# Binder designs for MsrB

The target is peptide methionine sulfoxide reductase MsrB from Methylibium petroleiphilum.

Target sequence: MSSTDDKPRKVQKTEAEWRAQLDPMQFEVTRHGATERAFTGKYADHWQEGVYHCVGCNAPLFDSGTKFDAGCGWPSYFQPLRGEIIDRVVDRSHGMVRVEVRCQDCGAHLGHVFPDGPEPTGERYCINSASLGFEPRK

Starting minibinder: MSFDEVAKEAIRRALKEKPVRYKILVATVAGYEGDNIIIEFAFRDEKGEILPIFVPAPLSEADSIIKEAREASKNGWKKLNELLEELEKEQ

The two are predicted to dock like this:
């Protein structure tokens, strides 16, 4: 089942433009909703201080201080930098209902959010490394 | 259905799938199906391969199951892996 993103976005590009900018894994994950395999992503075991941003449009998404080890094989965060930078969409694929999270600015698929995260939010944003870039703070 | 009962079901299914030694790495919410919350258990075998097992539990009990899982995680899943070892001996 496919989900079409018709929402107006701050950053809009054609599929050809995205494909020219992104490598194949980044493109399939961010534009077509593919999921990278657990424990294979660039940021699954990455703990440097800095900011994770949308790989497509460079919007800042997560601070390293909110990253935690969920043990599930994907980078996980308990809070985005700003609530409004994350677009939340009901996802009924794969025989389950989940809450998909997308970059509000460009519509890139990021991953999903779950209610089993740590305090203070109780939320776990489970994010594909292929959807992220990283800007070191130091 | 308690978190321990969910875990026992996951362990039985993992052992039925492949009767080998495992370690449980984590239990997480995977999503929802109908009136159920779905809990995913990641089992790692001796070769390092991950076997995911998905167990449904009543959505009405989701908050308590999540709370119990969070408490279980604080000890590195020690009690859960002790339960796994007990059930492995029964195979």

All the structures and binding outcomes here are computed predictions, not assay results.

1. We begin with A30M, in the binder's first strand, where Ala30 rests against the target's Met96. The variant's engagement with the target likely fades sharply. Methionine still meets Met96, but binder Val29 loses target Pro115, and binder Ile38 loses Met96. Perhaps the longer side chain props the surfaces apart. The starting design remains the template, our best so far.

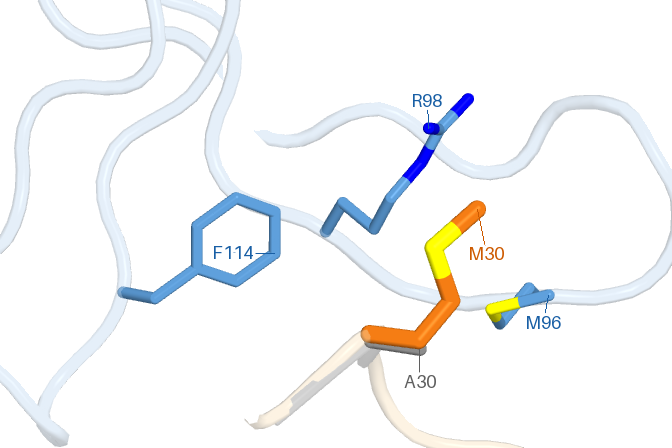
A30M with target Met96, Arg98 and Phe114, showing the old side chain in gray, the new in orange and the target's residues in blue. Here and below, any dashes link polar atoms that lie close in one sampled model; the description keeps to bonds found in a majority of the models.

2. G31W and E33H change the same strand. Gly31 grazes target Met96, Val97, Arg98 and Phe114, while Glu33 brushes target Gly95. This design is predicted to perform far worse than the template, and it cannot be placed reliably on the target. Tryptophan may not fit where glycine sits, though either replacement could be responsible.

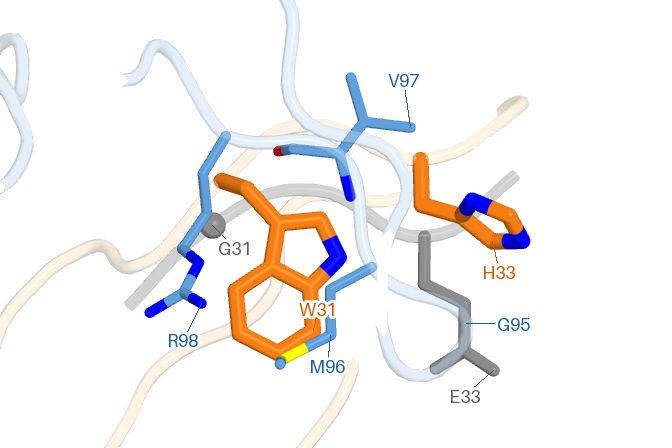
G31W and E33H with target Gly95, Met96, Val97 and Arg98.

3. V29M replaces a first-strand valine that lies against target Phe114, Pro115 and Asp116, with backbone hydrogen bonds to target Asp116 and Arg124. Set against the template, its computed binding is inferior. Methionine keeps these contacts, but binder Ile66 loses Pro115, suggesting that compact valine lets its neighbors sit closer.

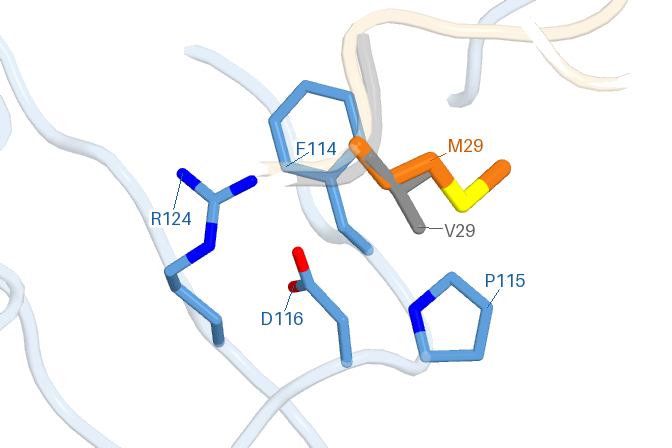
V29M with target Phe114, Pro115, Asp116 and Arg124.

4. V29Y changes that valine again, alongside Y32I, where the binder's backbone hydrogen-bonds to that of target Val97. This form is expected to grip the target far less tightly. Both positions retain their contacts, yet binder Ile66 again leaves target Pro115. Bulk at 29 is a plausible cause, although Y32I may contribute.

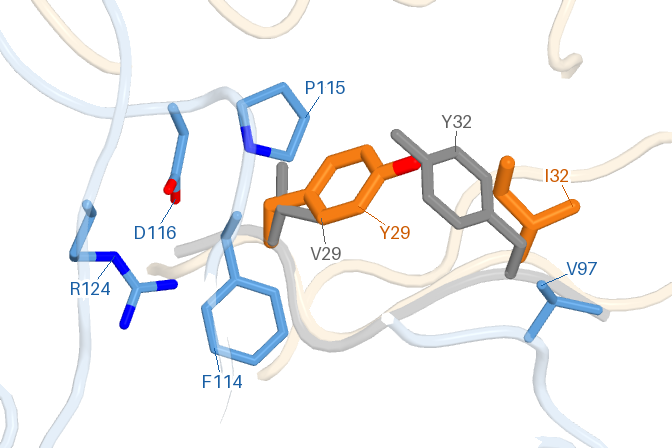
V29Y and Y32I with target Val97, Phe114, Pro115, Asp116 and Arg124.

5. A30Y puts an aromatic ring in place of the alanine beside target Met96. Benchmarked against the template, it ranks far lower for predicted binding. Tyrosine and binder Glu33 both touch Met96, and binder Arg70 gains a salt bridge to target Glu119. However, binder Val29 and Ile66 both lose target Pro115, so a large residue again seems to disturb nearby packing.

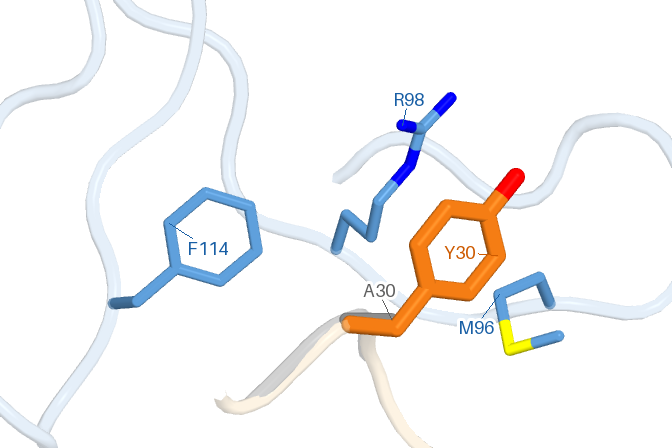
A30Y with target Met96, Arg98 and Phe114.

6. A62V takes us to the binder's second helix, where Ala62 has no lasting target contact. Engagement with the target likely weakens. Valine has no lasting contact either, so the contacts leave this result unexplained.

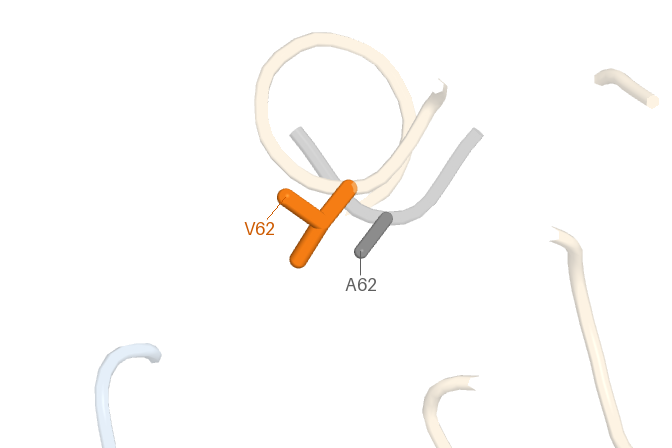
A62V, with no target residue near enough to draw.

7. Now G31W is paired with I38W. Gly31 skims the target around Val97, and Ile38, in the binder's second strand, leans on target Met96. The modelled design performs far worse than the template, and no dependable bound arrangement emerges. Sharing G31W with design 2 points toward crowding at 31, but neither design isolates it.

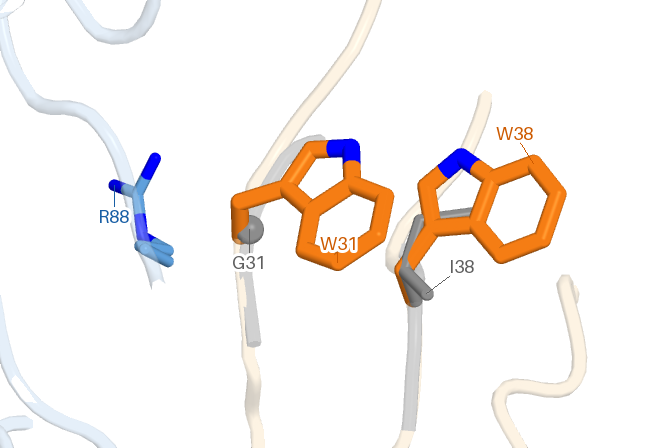
G31W and I38W with target Arg88, the old binder overlaid on the new pose.

8. Y32W enlarges the binder residue whose backbone pairs with target Val97. Its predicted binding is about the same as the template's. Tryptophan keeps the hydrogen bond and adds packing against target Val97, Arg98 and Pro115, while binder Ile38 loses target Met96. Gains and losses may cancel, and Tyr32 stays.

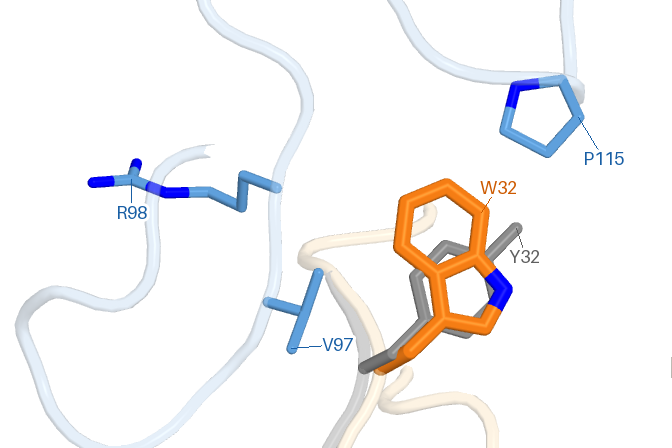
Y32W with target Val97, Arg98 and Pro115.

9. V29G removes the side chain that nestles against target Phe114, Pro115 and Asp116. This form is predicted to hold the target far less tightly, and its placement becomes uncertain. Glycine probably sacrifices nonpolar packing and loosens a strand that must present its backbone for hydrogen bonding.

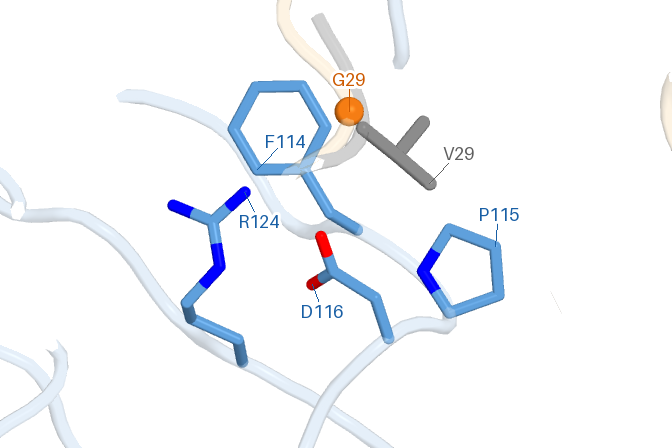
V29G with target Phe114, Pro115, Asp116 and Arg124.

10. I50V, in the third strand, comes with S73R, in the second helix. Neither original residue touches the target consistently. Compared with the template, the design ranks higher for computed binding. Val50 still lacks a steady contact, but Arg73 lies against target Ala70 and hydrogen-bonds to its backbone, despite the like charge of target Arg124 nearby. Binder Arg70 adds packing with target Asp116 and a hydrogen bond to the backbone of target Gly122. Arginine's reach may explain the gain, though the replacements are not separated. Both enter the template.

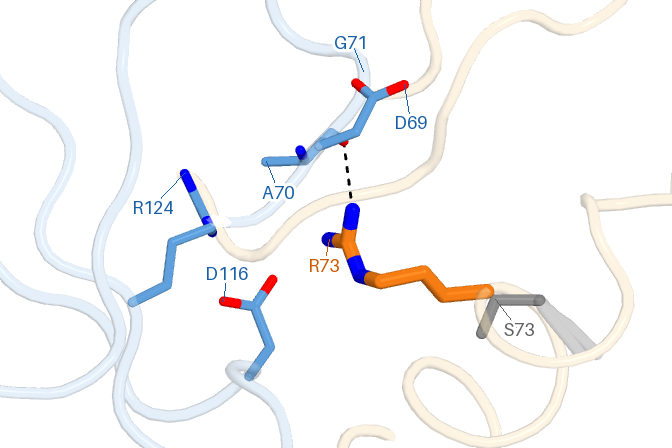
S73R with target Asp69, Ala70, Gly71, Asp116 and Arg124.

11. V26Y and A27K alter the first strand, where Val26 meets target Gly71 and Ala27 brushes target Asp116. Engagement likely fades relative to the new template. Tyrosine touches target Cys72 instead, and lysine finds no stable partner. Binder Arg73 moves its hydrogen bond from the target's Ala70 backbone to that of Asp116. The ring may be too large beside Gly71, but the lysine could also matter.

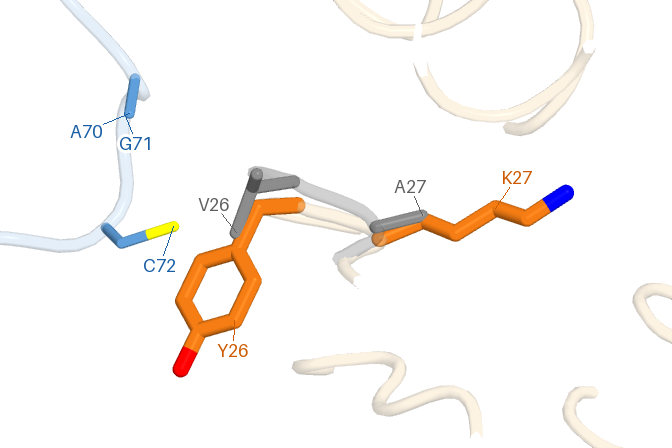
V26Y and A27K with target Ala70, Gly71 and Cys72.

12. R73W replaces the arginine that hydrogen-bonds to target Ala70. The design is expected to perform worse than the template. Tryptophan contacts target Phe68 and Pro118 and bonds to the backbone of target Asp69. Meanwhile, binder Arg70 loses its packing with target Asp116 and its bonds to the target backbone at Pro115 and Gly122. Those losses may outweigh what the ring adds.

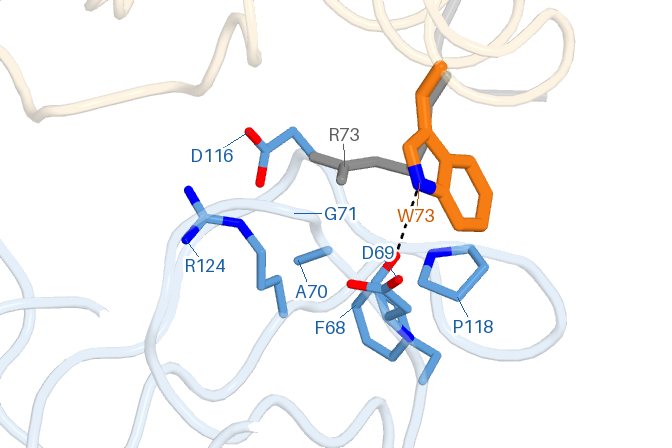
R73W with target Phe68, Asp69, Ala70, Pro118 and Arg124.

13. T28A and A30T exchange two first-strand side chains: Thr28 touches target Cys72 and Arg124, and Ala30 touches target Met96. Set beside the template, the design is essentially indistinguishable in predicted binding. Ala28 makes only glancing contacts, while Thr30 keeps Met96. Binder Arg44 and Val50 pick up target Phe39, perhaps offsetting contacts lost at target Pro115 and Ala70. Neither replacement is kept.

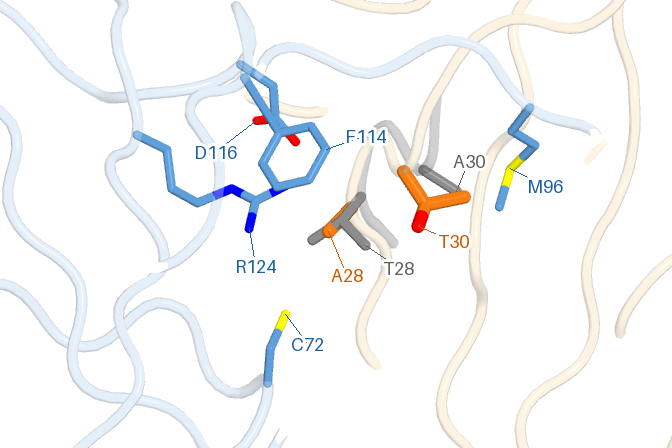
T28A and A30T with target Cys72, Met96, Phe114, Asp116 and Arg124.

14. V29E puts a charge where valine meets target Phe114, Pro115 and Asp116. The predicted grip is far weaker, with no trustworthy bound position. A carboxylate probably suits neither the nonpolar rings nor the negative Asp116.

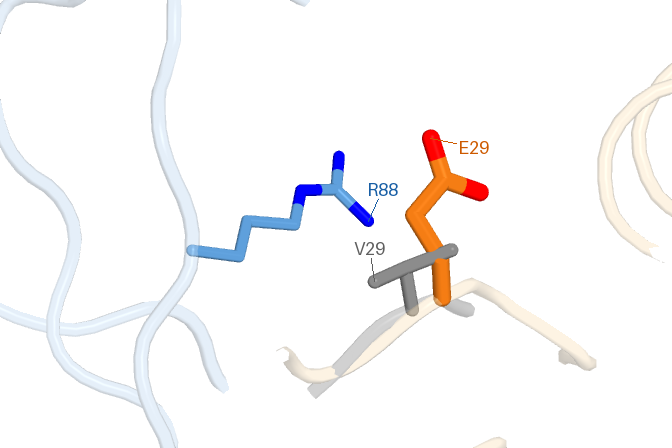
V29E with target Arg88, the old binder overlaid on the new pose.

15. A69I enlarges a second-helix alanine that has no regular target partner. Benchmarked against the template, it ranks slightly higher for predicted binding. Isoleucine just reaches target Asp116. Binder Arg73 leaves target Ala70 to bond with the Asp116 backbone, while binder Arg70 stops packing against Asp116. The small gain may reflect better filling of the interface's edge, and A69I joins the template.

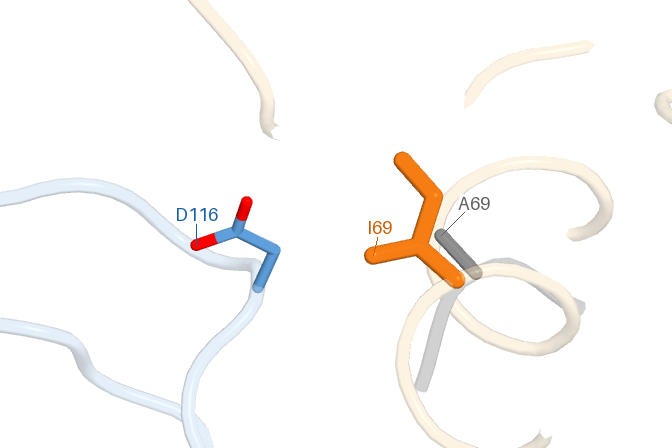
A69I with target Asp116.

16. V26A trims the first-strand valine lying against target Gly71. Engagement with the target likely intensifies. Alanine keeps that contact, and binder Leu25 and Val50 now meet target Phe39. A smaller side chain may let the sheet settle closer, which also fits design 11. We carry V26A forward.

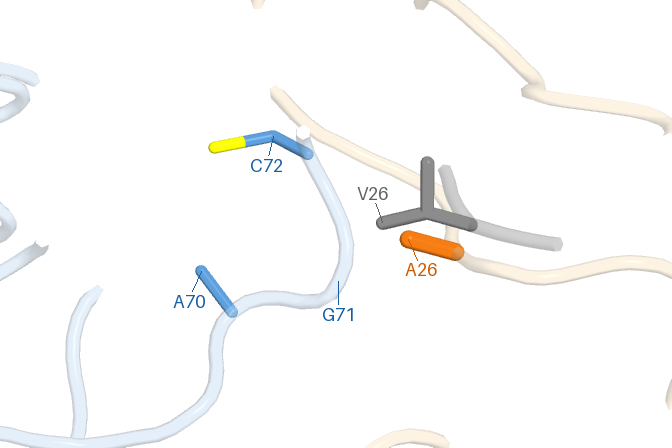
V26A with target Ala70, Gly71 and Cys72.

17. A30D replaces the alanine against target Met96 with a short acidic residue. The design is predicted to perform on par with the template. Aspartate retains Met96, and binder Lys74 gains a salt bridge to target Glu119. Given the methionine, tyrosine and threonine designs, size seems to matter more here than polarity. The template keeps Ala30.

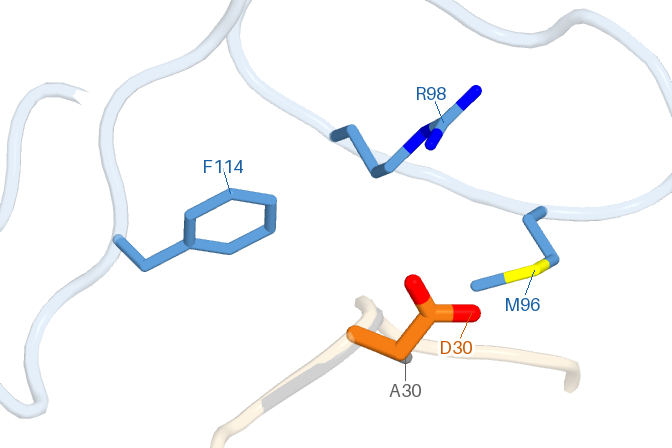
A30D with target Met96, Arg98 and Phe114.

The best overall is design 16, carrying V26A, I50V, A69I and S73R. Its predicted binding is far better than the start's, and its interface is modelled with confidence.

Final sequence: MSFDEVAKEAIRRALKEKPVRYKILAATVAGYEGDNIIIEFAFRDEKGEVLPIFVPAPLSEADSIIKEIREARKNGWKKLNELLEELEKEQ

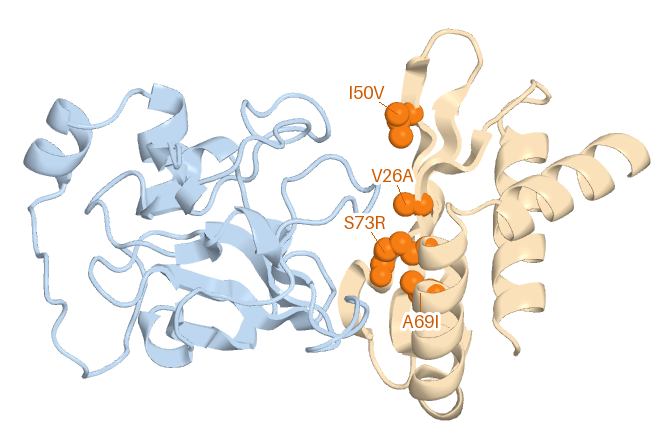
The final complex, with the target pale blue, the binder pale orange and side chains that differ from the start as orange spheres.

So what does this target want? The predictions favor a close-fitting first strand, with backbone hydrogen bonds from binder position 29 to target Asp116 and Arg124, and from position 32 to target Val97. Compact, nonpolar valine suits 29, against target Phe114 and Pro115, while 32 accepts tyrosine or tryptophan. Small residues are favored at 26, against target Gly71, and at 30, against target Met96. Around them, binder Thr28 meets target Arg124, binder Ile38 meets Met96, and binder Leu25 and Val50 cover target Phe39.

On the binder's second helix, the favored design places Ile66 against target Pro115 and Asp116, gains slightly from Ile69, and uses long hydrogen-bond donors, Arg70 and Arg73, to reach the target's backbone.

The predictions argue against glycine, glutamate or bulk at binder position 29, large side chains at 30, valine at 62 and tryptophan at 73. They also suggest keeping Gly31 and avoiding a ring at 26, although that evidence comes from paired replacements.